Scientist: The target is a NERD domain-containing protein from Parvarchaeum.

Target sequence: MAYFYVEPDKKKVDWKKFENDAAEVFEAFDYEVNRDVRFKTTRRFQIDFIASNEKRIFFIDCKDHSYIPPEKEYEFAKMQLLRAKNFKKLKTDSNQKNIIMLVTKYKTNSLLMHKAGIGSILSVDYESLPELLRNIHLYEDELFTF

Starting minibinder: METFAELGERYARRLDSLFRQAEMLVGEGLERVEANPGDERAVRRVARMVAFYARLIERALEEYKEAIEELARAERQ

A model of the two together, with the target as the first chain:
């Protein structure tokens, strides 16, 4: 069984509410959050939210799946990297570290994922997000930078 | 199939974990508030953290209620 999913009306969680709840955690750590960022370079892109401070800029993709297979998680991370790189084409230079992050609603086994190809992309469940942000300085030198 | 006792133990452990996490992070936030009188950002940060864990605990209790109801239905068959 690649994916188990508890059906129906009780699982209809407000997607906008989940995204907003995750964004509010970043605000609790004094990040400025821009939600539903839409832009165009080679094509149209959308980023769930971008959280930034003087040191870091996070490009966040929220996933409401009860289970994400590792190969699918990798695909999501590659797409978020594409979005973030295209967003940076529209911005001038900054000295902030650019961090790709997947935030999942349900527990996942991968905190630092993608040994192959992408390196140090964060995939963190929603419940673990505050502890991750409290300790982000411990990962900063290992994270993929662009 | 879980028994009612096993179900209760599983959710008790989940709630214990959430309360321990909240105690740590909210407690650290409160220490910063006390150490920095008048820092409104520190106060807002703690308040957001309290709200975050309140929502997680509420969801866990809702899931527990639903699990109890589901098990009770299964036991009647």
């Amino acid at each position: 069984m690649a994916y188990f999913y508890v059906e129906p009306d009780k699982k209809k969680v407000d997607w906008k509410k989940f995204e907003n709840d995750a964004a509010e955690v970043f605000e609790a750590f004094d990040y400025e959050v821009n939600r539903d960022v839409r832009f165009k370079t080679t094509r149209r892109f959308q980023i769930d939210f971008i959280a930034s401070n003087e040191k870091r800029i996070f490009f966040i993709d929220c996933k409401d799946h009860s289970y994400i297979p590792p190969e699918k998680e990798y695909e999501f991370a590659k797409m978020q990297l594409l979005r973030a790189k295209n967003f940076k084409k529209l911005k001038t230079d900054s000295n902030q570290k650019n961090i790709i992050m997947l935030v999942t609603k349900y527990k996942t086994n991968s905190l630092l994922m993608h040994k192959a190809g992408i390196g140090s992309i964060l995939s963190v469940d929603y419940e673990s997000l505050p502890e991750l942000l409290r300790n982000i300085h411990l990962y900063e030198d290992e994270l993929f930078t662009f | 199939m879980e028994t009612f006792a096993e179900l209760g133990e599983r959710y008790a452990r989940r709630l214990d974990s959430l309360f321990r996490q909240a105690e740590m992070l909210v407690g650290e936030g409160l220490e910063r508030v006390e150490a920095n009188p008048g820092d409104e950002r520190a106060v807002r940060r703690v308040a957001r953290m309290v709200a975050f864990y309140a929502r997680l605990i509420e969801r866990a209790l809702e899931e527990y209620k639903e699990a109890i109801e589901e098990l009770a239905r299964a036991e009647r068959q």

Colleague: Every structure and binding outcome here comes from prediction, and nothing has been measured.

Scientist: The first round is R45L, in the binder's second helix. Would you estimate that it improves, impairs or maintains binding?

Colleague: It likely improves predicted binding. The starting design has no reliable placement on the target, whereas this variant settles with L45 against the target's A28 and F29. Those nonpolar residues plausibly suit leucine better than a charged arginine. The R45L variant becomes the parent sequence.

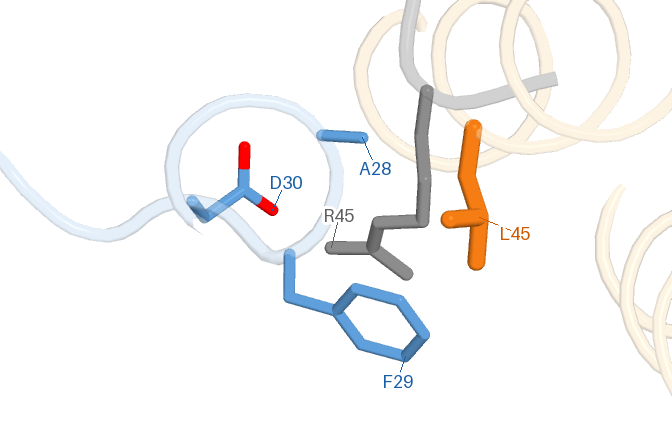
R45L beside target A28, F29 and D30, with the old side chain in gray, the new one in orange and target residues in blue. Throughout, dashed lines are the polar contacts of just the one model drawn; the text counts only contacts that most of the models share.

Scientist: Does R59Y, further along that helix, leave less affinity than the parent sequence has?

Colleague: No, it is predicted to hold more. R59 has no consistent partner, but Y59 lies against the target's F18, K105 and Y126 and hydrogen-bonds to its D21. Tyrosine offers both a broad ring for packing and a hydroxyl for the acid, which may explain the gain. The binder also shifts: its R55 meets target D21 and its F52 meets E127, while its L25 and E28 lose contacts around target P130 and R134. R59Y is carried forward.

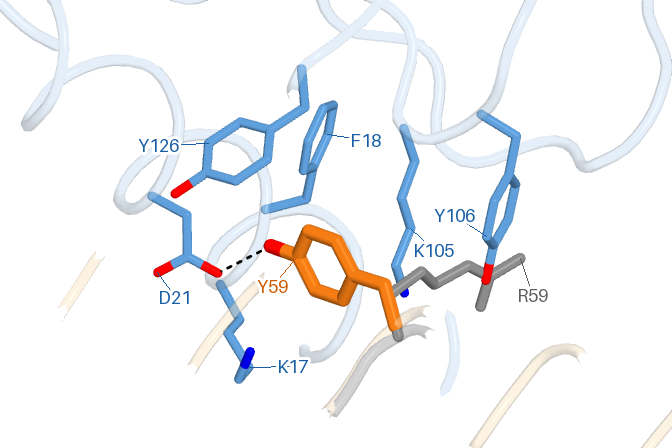
R59Y near target F18, D21, K105 and Y126, with the old binder laid onto the new pose.

Scientist: Take R48V with F52M, both in the second helix. Better binder, worse or equivalent?

Colleague: A worse binder, by prediction. R48 rests on the target's E27 and A28 and forms a salt bridge with E27, while V48 reaches only V25 and A28. M52 keeps the phenylalanine's contacts with target Y126, E127 and P130 but loses V25. A new salt bridge from binder R44 to target D30 does not rescue the pair, and either edit could be responsible.

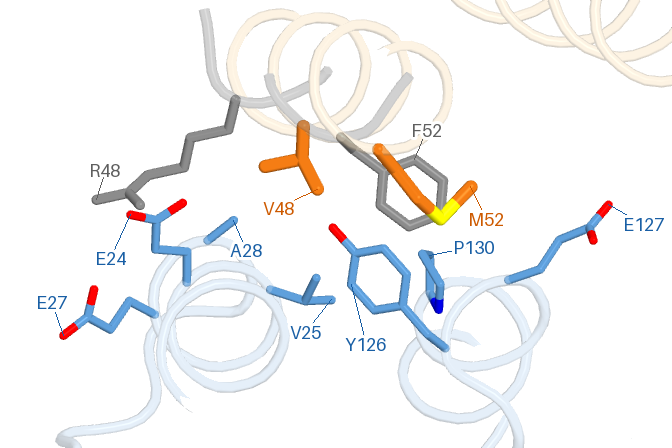
R48V and F52M with target V25, E27, A28, Y126, E127 and P130.

Scientist: How would you characterise A51S, in the same helix?

Colleague: Predicted binding is essentially unchanged. A51 makes no regular contact, and serine only grazes the target's E24. This small side chain seems too peripheral for an added hydroxyl to matter, so the parent sequence keeps alanine.

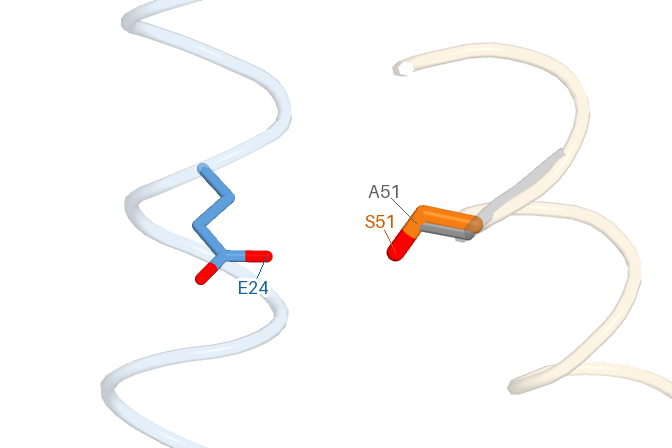
A51S beside target E24.

Scientist: Suppose R48N and R55V go in together. Is binding predicted to drop?

Colleague: Yes, sharply, and the binder no longer has a dependable placement. In the parent sequence, R48 pairs with target E27, while R55 pairs with target D21 and lies against Y126. Two shorter, neutral side chains cannot supply those salt bridges to an acidic stretch of helix. That may be the cause, though this round cannot divide the loss between the edits.

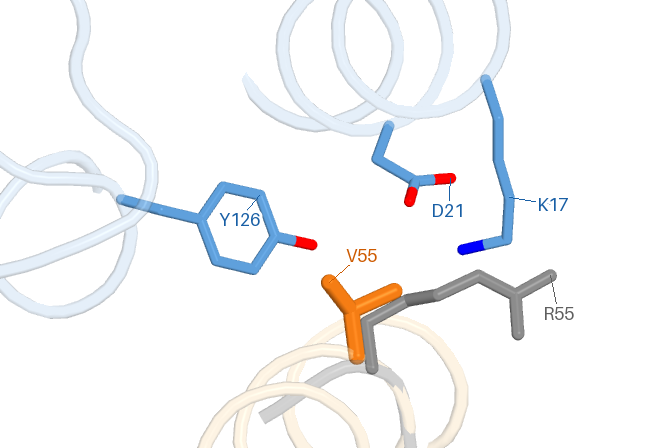
R55V near target K17, D21 and Y126, with the variant laid onto the earlier design's pose.

Scientist: Moving to the binder's first helix, does R14E enhance affinity?

Colleague: No, predicted affinity is diminished. R14 forms a salt bridge with the target's E127, and E14 finds no lasting partner. Reversing the charge removes an attraction and probably adds some repulsion, so arginine stays.

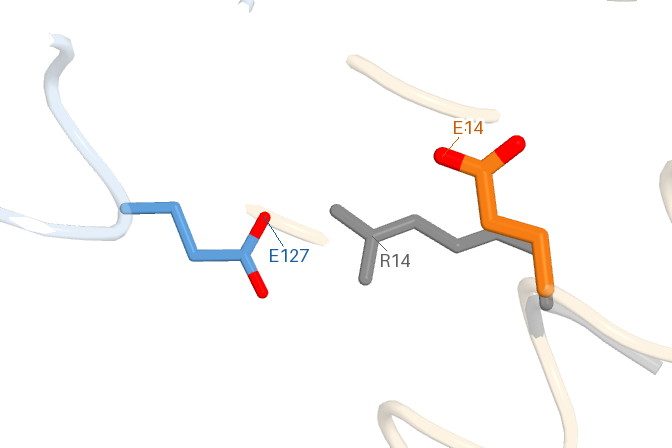
R14E and target E127.

Scientist: What is your estimate for R14K combined with Y59E?

Colleague: It likely impairs binding severely, with no convincing complex predicted. Lysine keeps the positive charge that R14 presents to target E127. Glutamate, however, gives up the ring and hydroxyl of Y59 and would bring a negative charge near target D21. Chemistry makes Y59E the stronger suspect, but neither edit is isolated here.

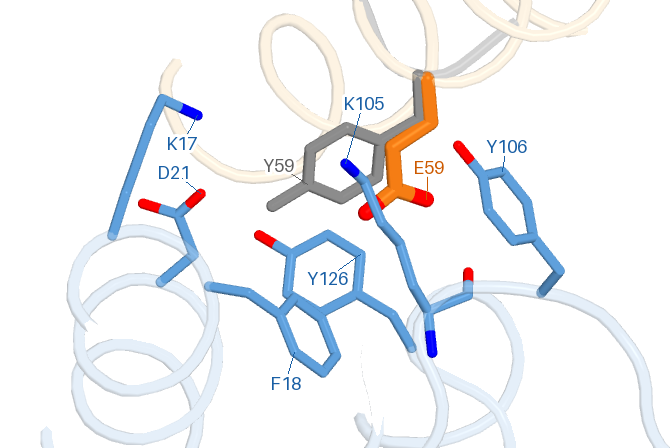
Y59E near target F18, D21, K105 and Y126, with the variant laid onto the earlier design's pose.

Scientist: Does Y59V alone retain less affinity than the parent sequence?

Colleague: Yes, it is expected to retain less. Valine holds none of the tyrosine's contacts with target F18, D21, K105 and Y126. The binder shifts, gaining first-helix contacts with target E127, P130 and E131, but its R55 stops packing on D21 and Y126, and its E58 loses a salt bridge to target K17. Being nonpolar seems insufficient at position 59 without the tyrosine's reach or hydroxyl.

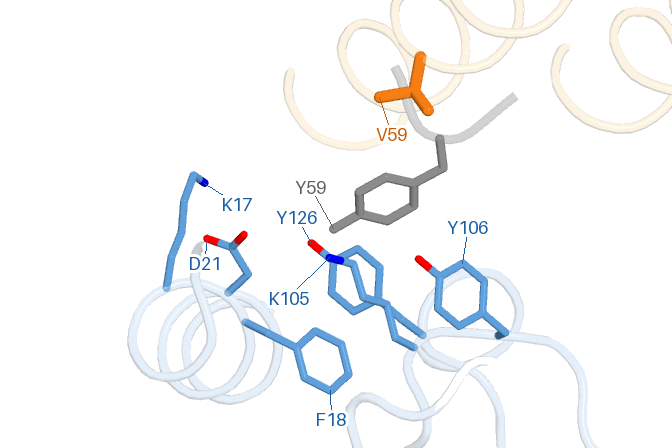
Y59V with target K17, F18, D21, K105, Y106 and Y126.

Scientist: How do you rate L56I, in the second helix: better, worse or equivalent?

Colleague: It comes out as a worse binder in the predictions. Leucine and isoleucine both sit against the target's Y126 and E127, so the contacts do not explain the difference. The parent sequence is unchanged.

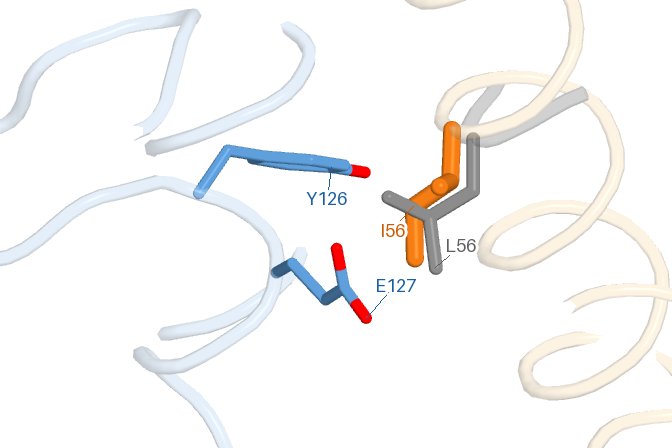
L56I against target Y126 and E127.

Scientist: What is the binding outcome of F52Q together with Y59E?

Colleague: Predicted binding is heavily impaired, and the binder's position becomes uncertain. F52 spans the target's V25, Y126, E127 and P130, while Y59 covers F18, K105 and Y126. Turning both rings into polar side chains probably strips away much of the nonpolar packing. Y59E is common to this pair and the one with R14K, so the effect of F52Q itself remains unclear.

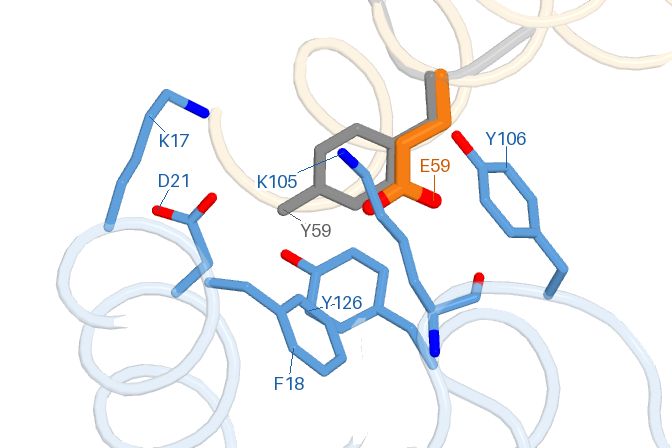
Y59E near target F18, D21, K105 and Y126, with this variant laid onto the earlier design's pose.

Scientist: Assume R48F and F52L are introduced. Does predicted binding fall?

Colleague: Yes, it falls, and the binder docks differently. F48 now lies on target L111, V124, S128 and L132 instead of E27 and A28. L52 lies on target L112 and Y139, away from the phenylalanine's site. A greasier binder face may favor another nonpolar patch, but these new contacts do not add up to a better design.

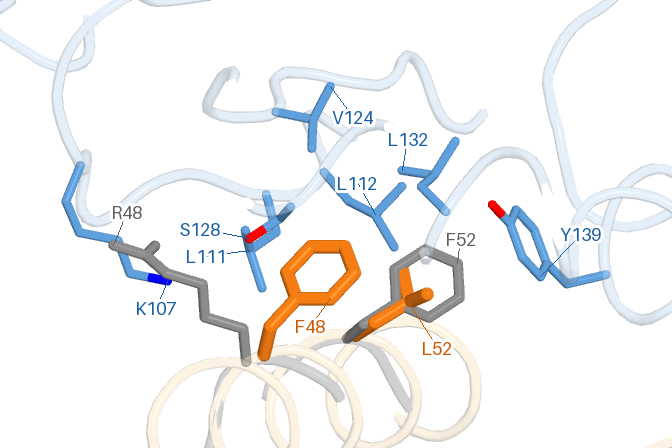
R48F and F52L with target L111, L112, V124, S128, L132 and Y139, with the old binder laid onto the new pose.

Scientist: Does E62M, late in the second helix, show enhanced affinity?

Colleague: No, the computed affinity is lower. E62 forms a salt bridge with K105 in a target loop, and methionine has no stable contact there. Binder Q21 gains a hydrogen bond to target E127, which apparently does not make up for the lost charge pair.

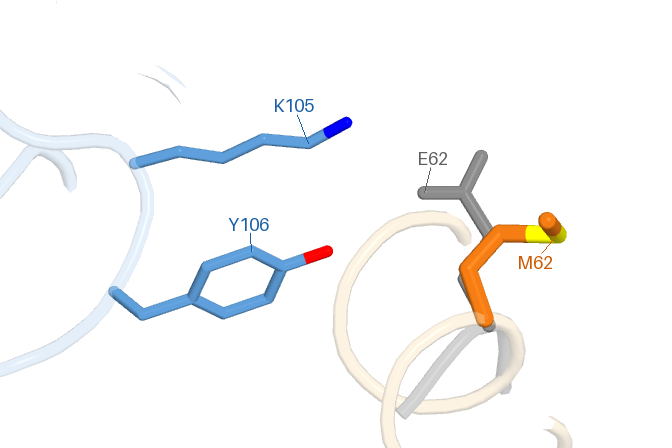
E62M near target K105 and Y106.

Scientist: Would R48K improve, impair or maintain binding?

Colleague: It likely maintains it, going by the prediction. Lysine still rests on target A28, although the contacts with E27, including the salt bridge, disappear. That bridge therefore seems dispensable, at least when a long, positive side chain remains. With no clear gain, the parent sequence keeps R48.

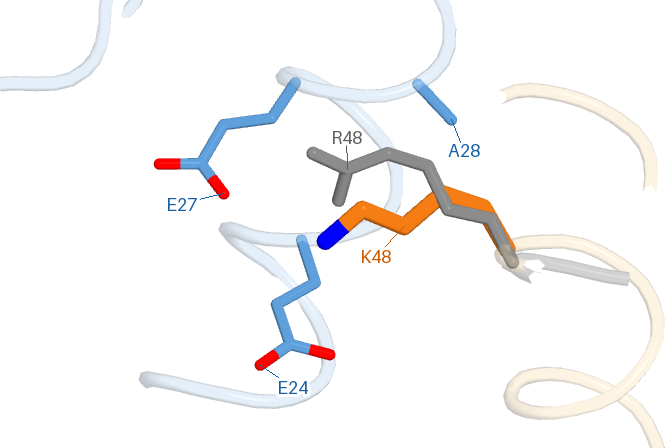
R48K with target E24, E27 and A28.

Scientist: And does E62F leave less affinity than the parent sequence has?

Colleague: Yes, less is predicted. The ring only brushes target K10 and Y106, and the salt bridge to K105 is gone. Binder Q21 again hydrogen-bonds to target E127. As with methionine, a nonpolar side chain seems a poor trade for this charge pair.

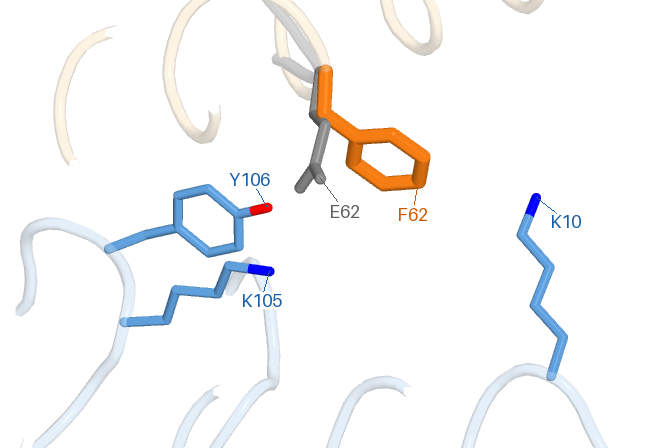
E62F with target K10, K105 and Y106.

Scientist: Evaluate R55E on its own: better binder, worse or equivalent?

Colleague: A far worse binder in the model, with no trustworthy placement. R55 sits near the target's positive K17, so a glutamate might look attractive. But the arginine also forms a salt bridge with target D21 and packs against D21 and Y126. Those interactions appear to outweigh the nearby like charge, and glutamate would probably repel D21.

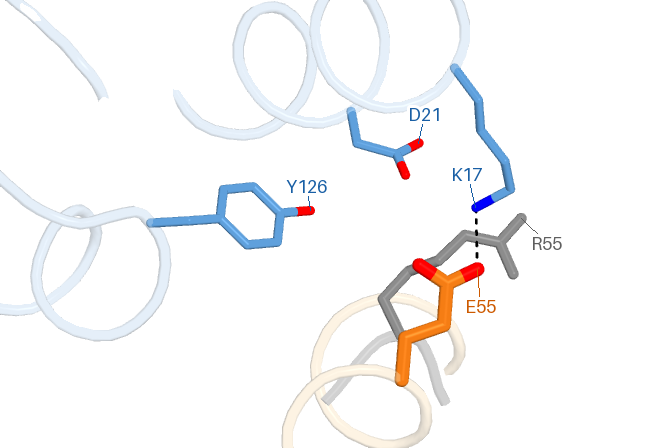
R55E near target K17, D21 and Y126, with the variant laid onto the earlier design's pose.

Scientist: How would you describe the outcome of E58Q, one helical turn further on?

Colleague: Binding is predicted to be impaired. The salt bridge from E58 to target K17 becomes a hydrogen bond from Q58. The two side chains are similar in size and reach the same partner, which suggests that the charge itself helps in this parent sequence.

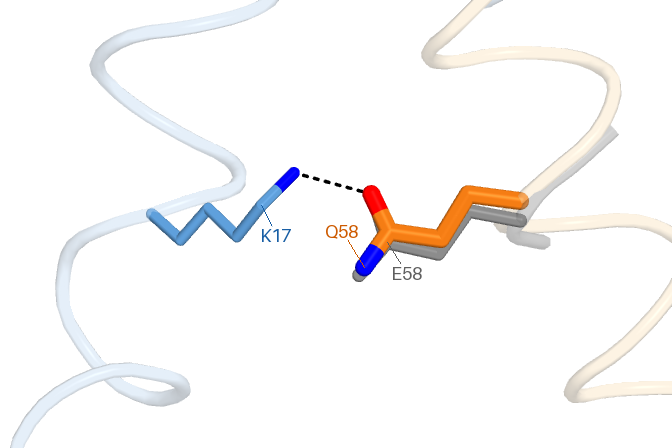
E58Q beside target K17.

Scientist: Suppose L18V is introduced in the first helix. Is binding predicted to drop?

Colleague: No, it is predicted to stay about level. Either side chain makes only glancing contact with target E127. The binder shifts, and its Q21 gains a hydrogen bond to E127 and its E28 a salt bridge to target R134, without a clear benefit. L18 stays.

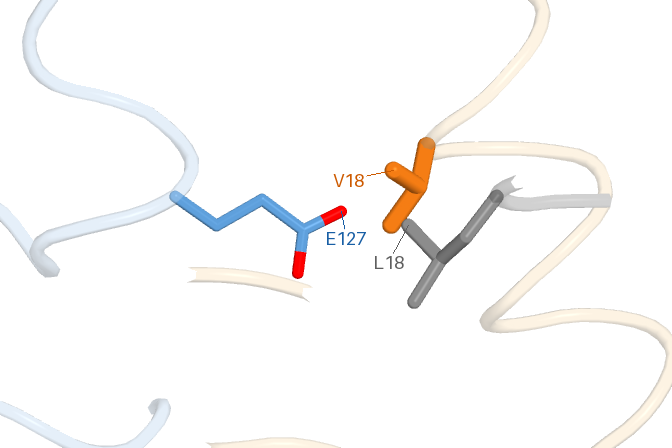
L18V beside target E127.

Scientist: Does F52V combined with L56I show enhanced affinity over the parent sequence?

Colleague: Yes, predicted affinity is greatly enhanced. V52 keeps only target V25 from the phenylalanine's contacts, while I56 holds Y126 and E127 and adds P130. The binder's first helix gains packing too, with L18 on target E127, M24 on R134 and L25 on F29. The salt bridges from binder E58 and E62 are both lost.

Removing the bulky ring may let isoleucine and the first helix settle closer. Since L56I alone is unfavorable, its effect may depend on its neighbor, but without F52V alone we cannot tell whether both edits are needed. Both are kept.

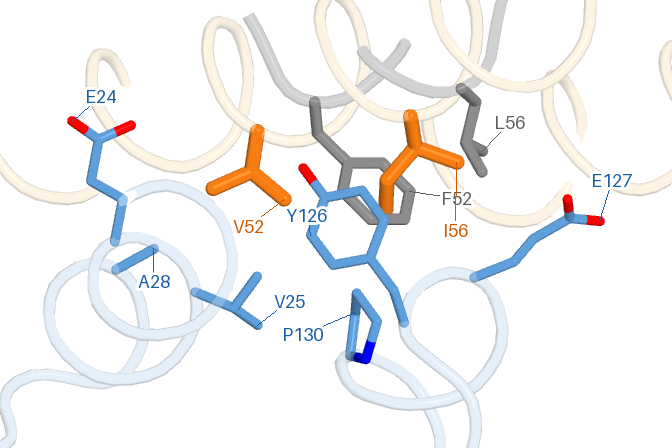
F52V and L56I with target V25, A28, Y126, E127 and P130.

Scientist: Which design is best overall?

Colleague: That one, carrying R45L, F52V, L56I and R59Y. It is predicted to bind far better than the start, with a confidently modelled interface.

Final sequence: METFAELGERYARRLDSLFRQAEMLVGEGLERVEANPGDERAVRLVARMVAVYARIIEYALEEYKEAIEELARAERQ

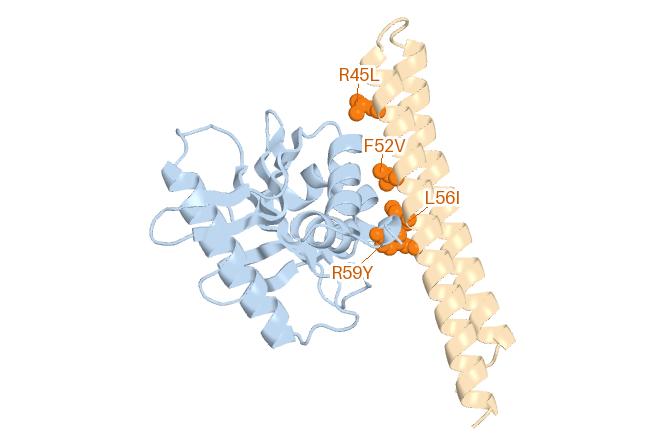
The final complex, with the target pale blue, the binder pale orange and side chains that differ from the start as orange spheres.

Scientist: So what does this target want from a binder?

Colleague: The predictions favor a nonpolar strip along the binder's second helix. Leucine at 45 and methionine at 49 cover the region around target A28, while valine at 52 and isoleucine at 56, taken as a pair, meet target V25, Y126, E127 and P130. Position 59 favors tyrosine, with its ring among target F18, K105 and Y126 and its hydroxyl available to D21. The first helix adds nonpolar packing from L18, M24 and L25.

Around that strip, the predictions favor positive side chains facing the target's acids, notably R55 at D21 and R14 at E127, while position 48 accepts arginine or lysine. Glutamates at 58 and 62 help before the last pair of edits, though their salt bridges are absent from the final model. Avoid acids at 14, 55 and probably 59, a small side chain at 59, and swapping charged positions for nonpolar ones merely to add packing.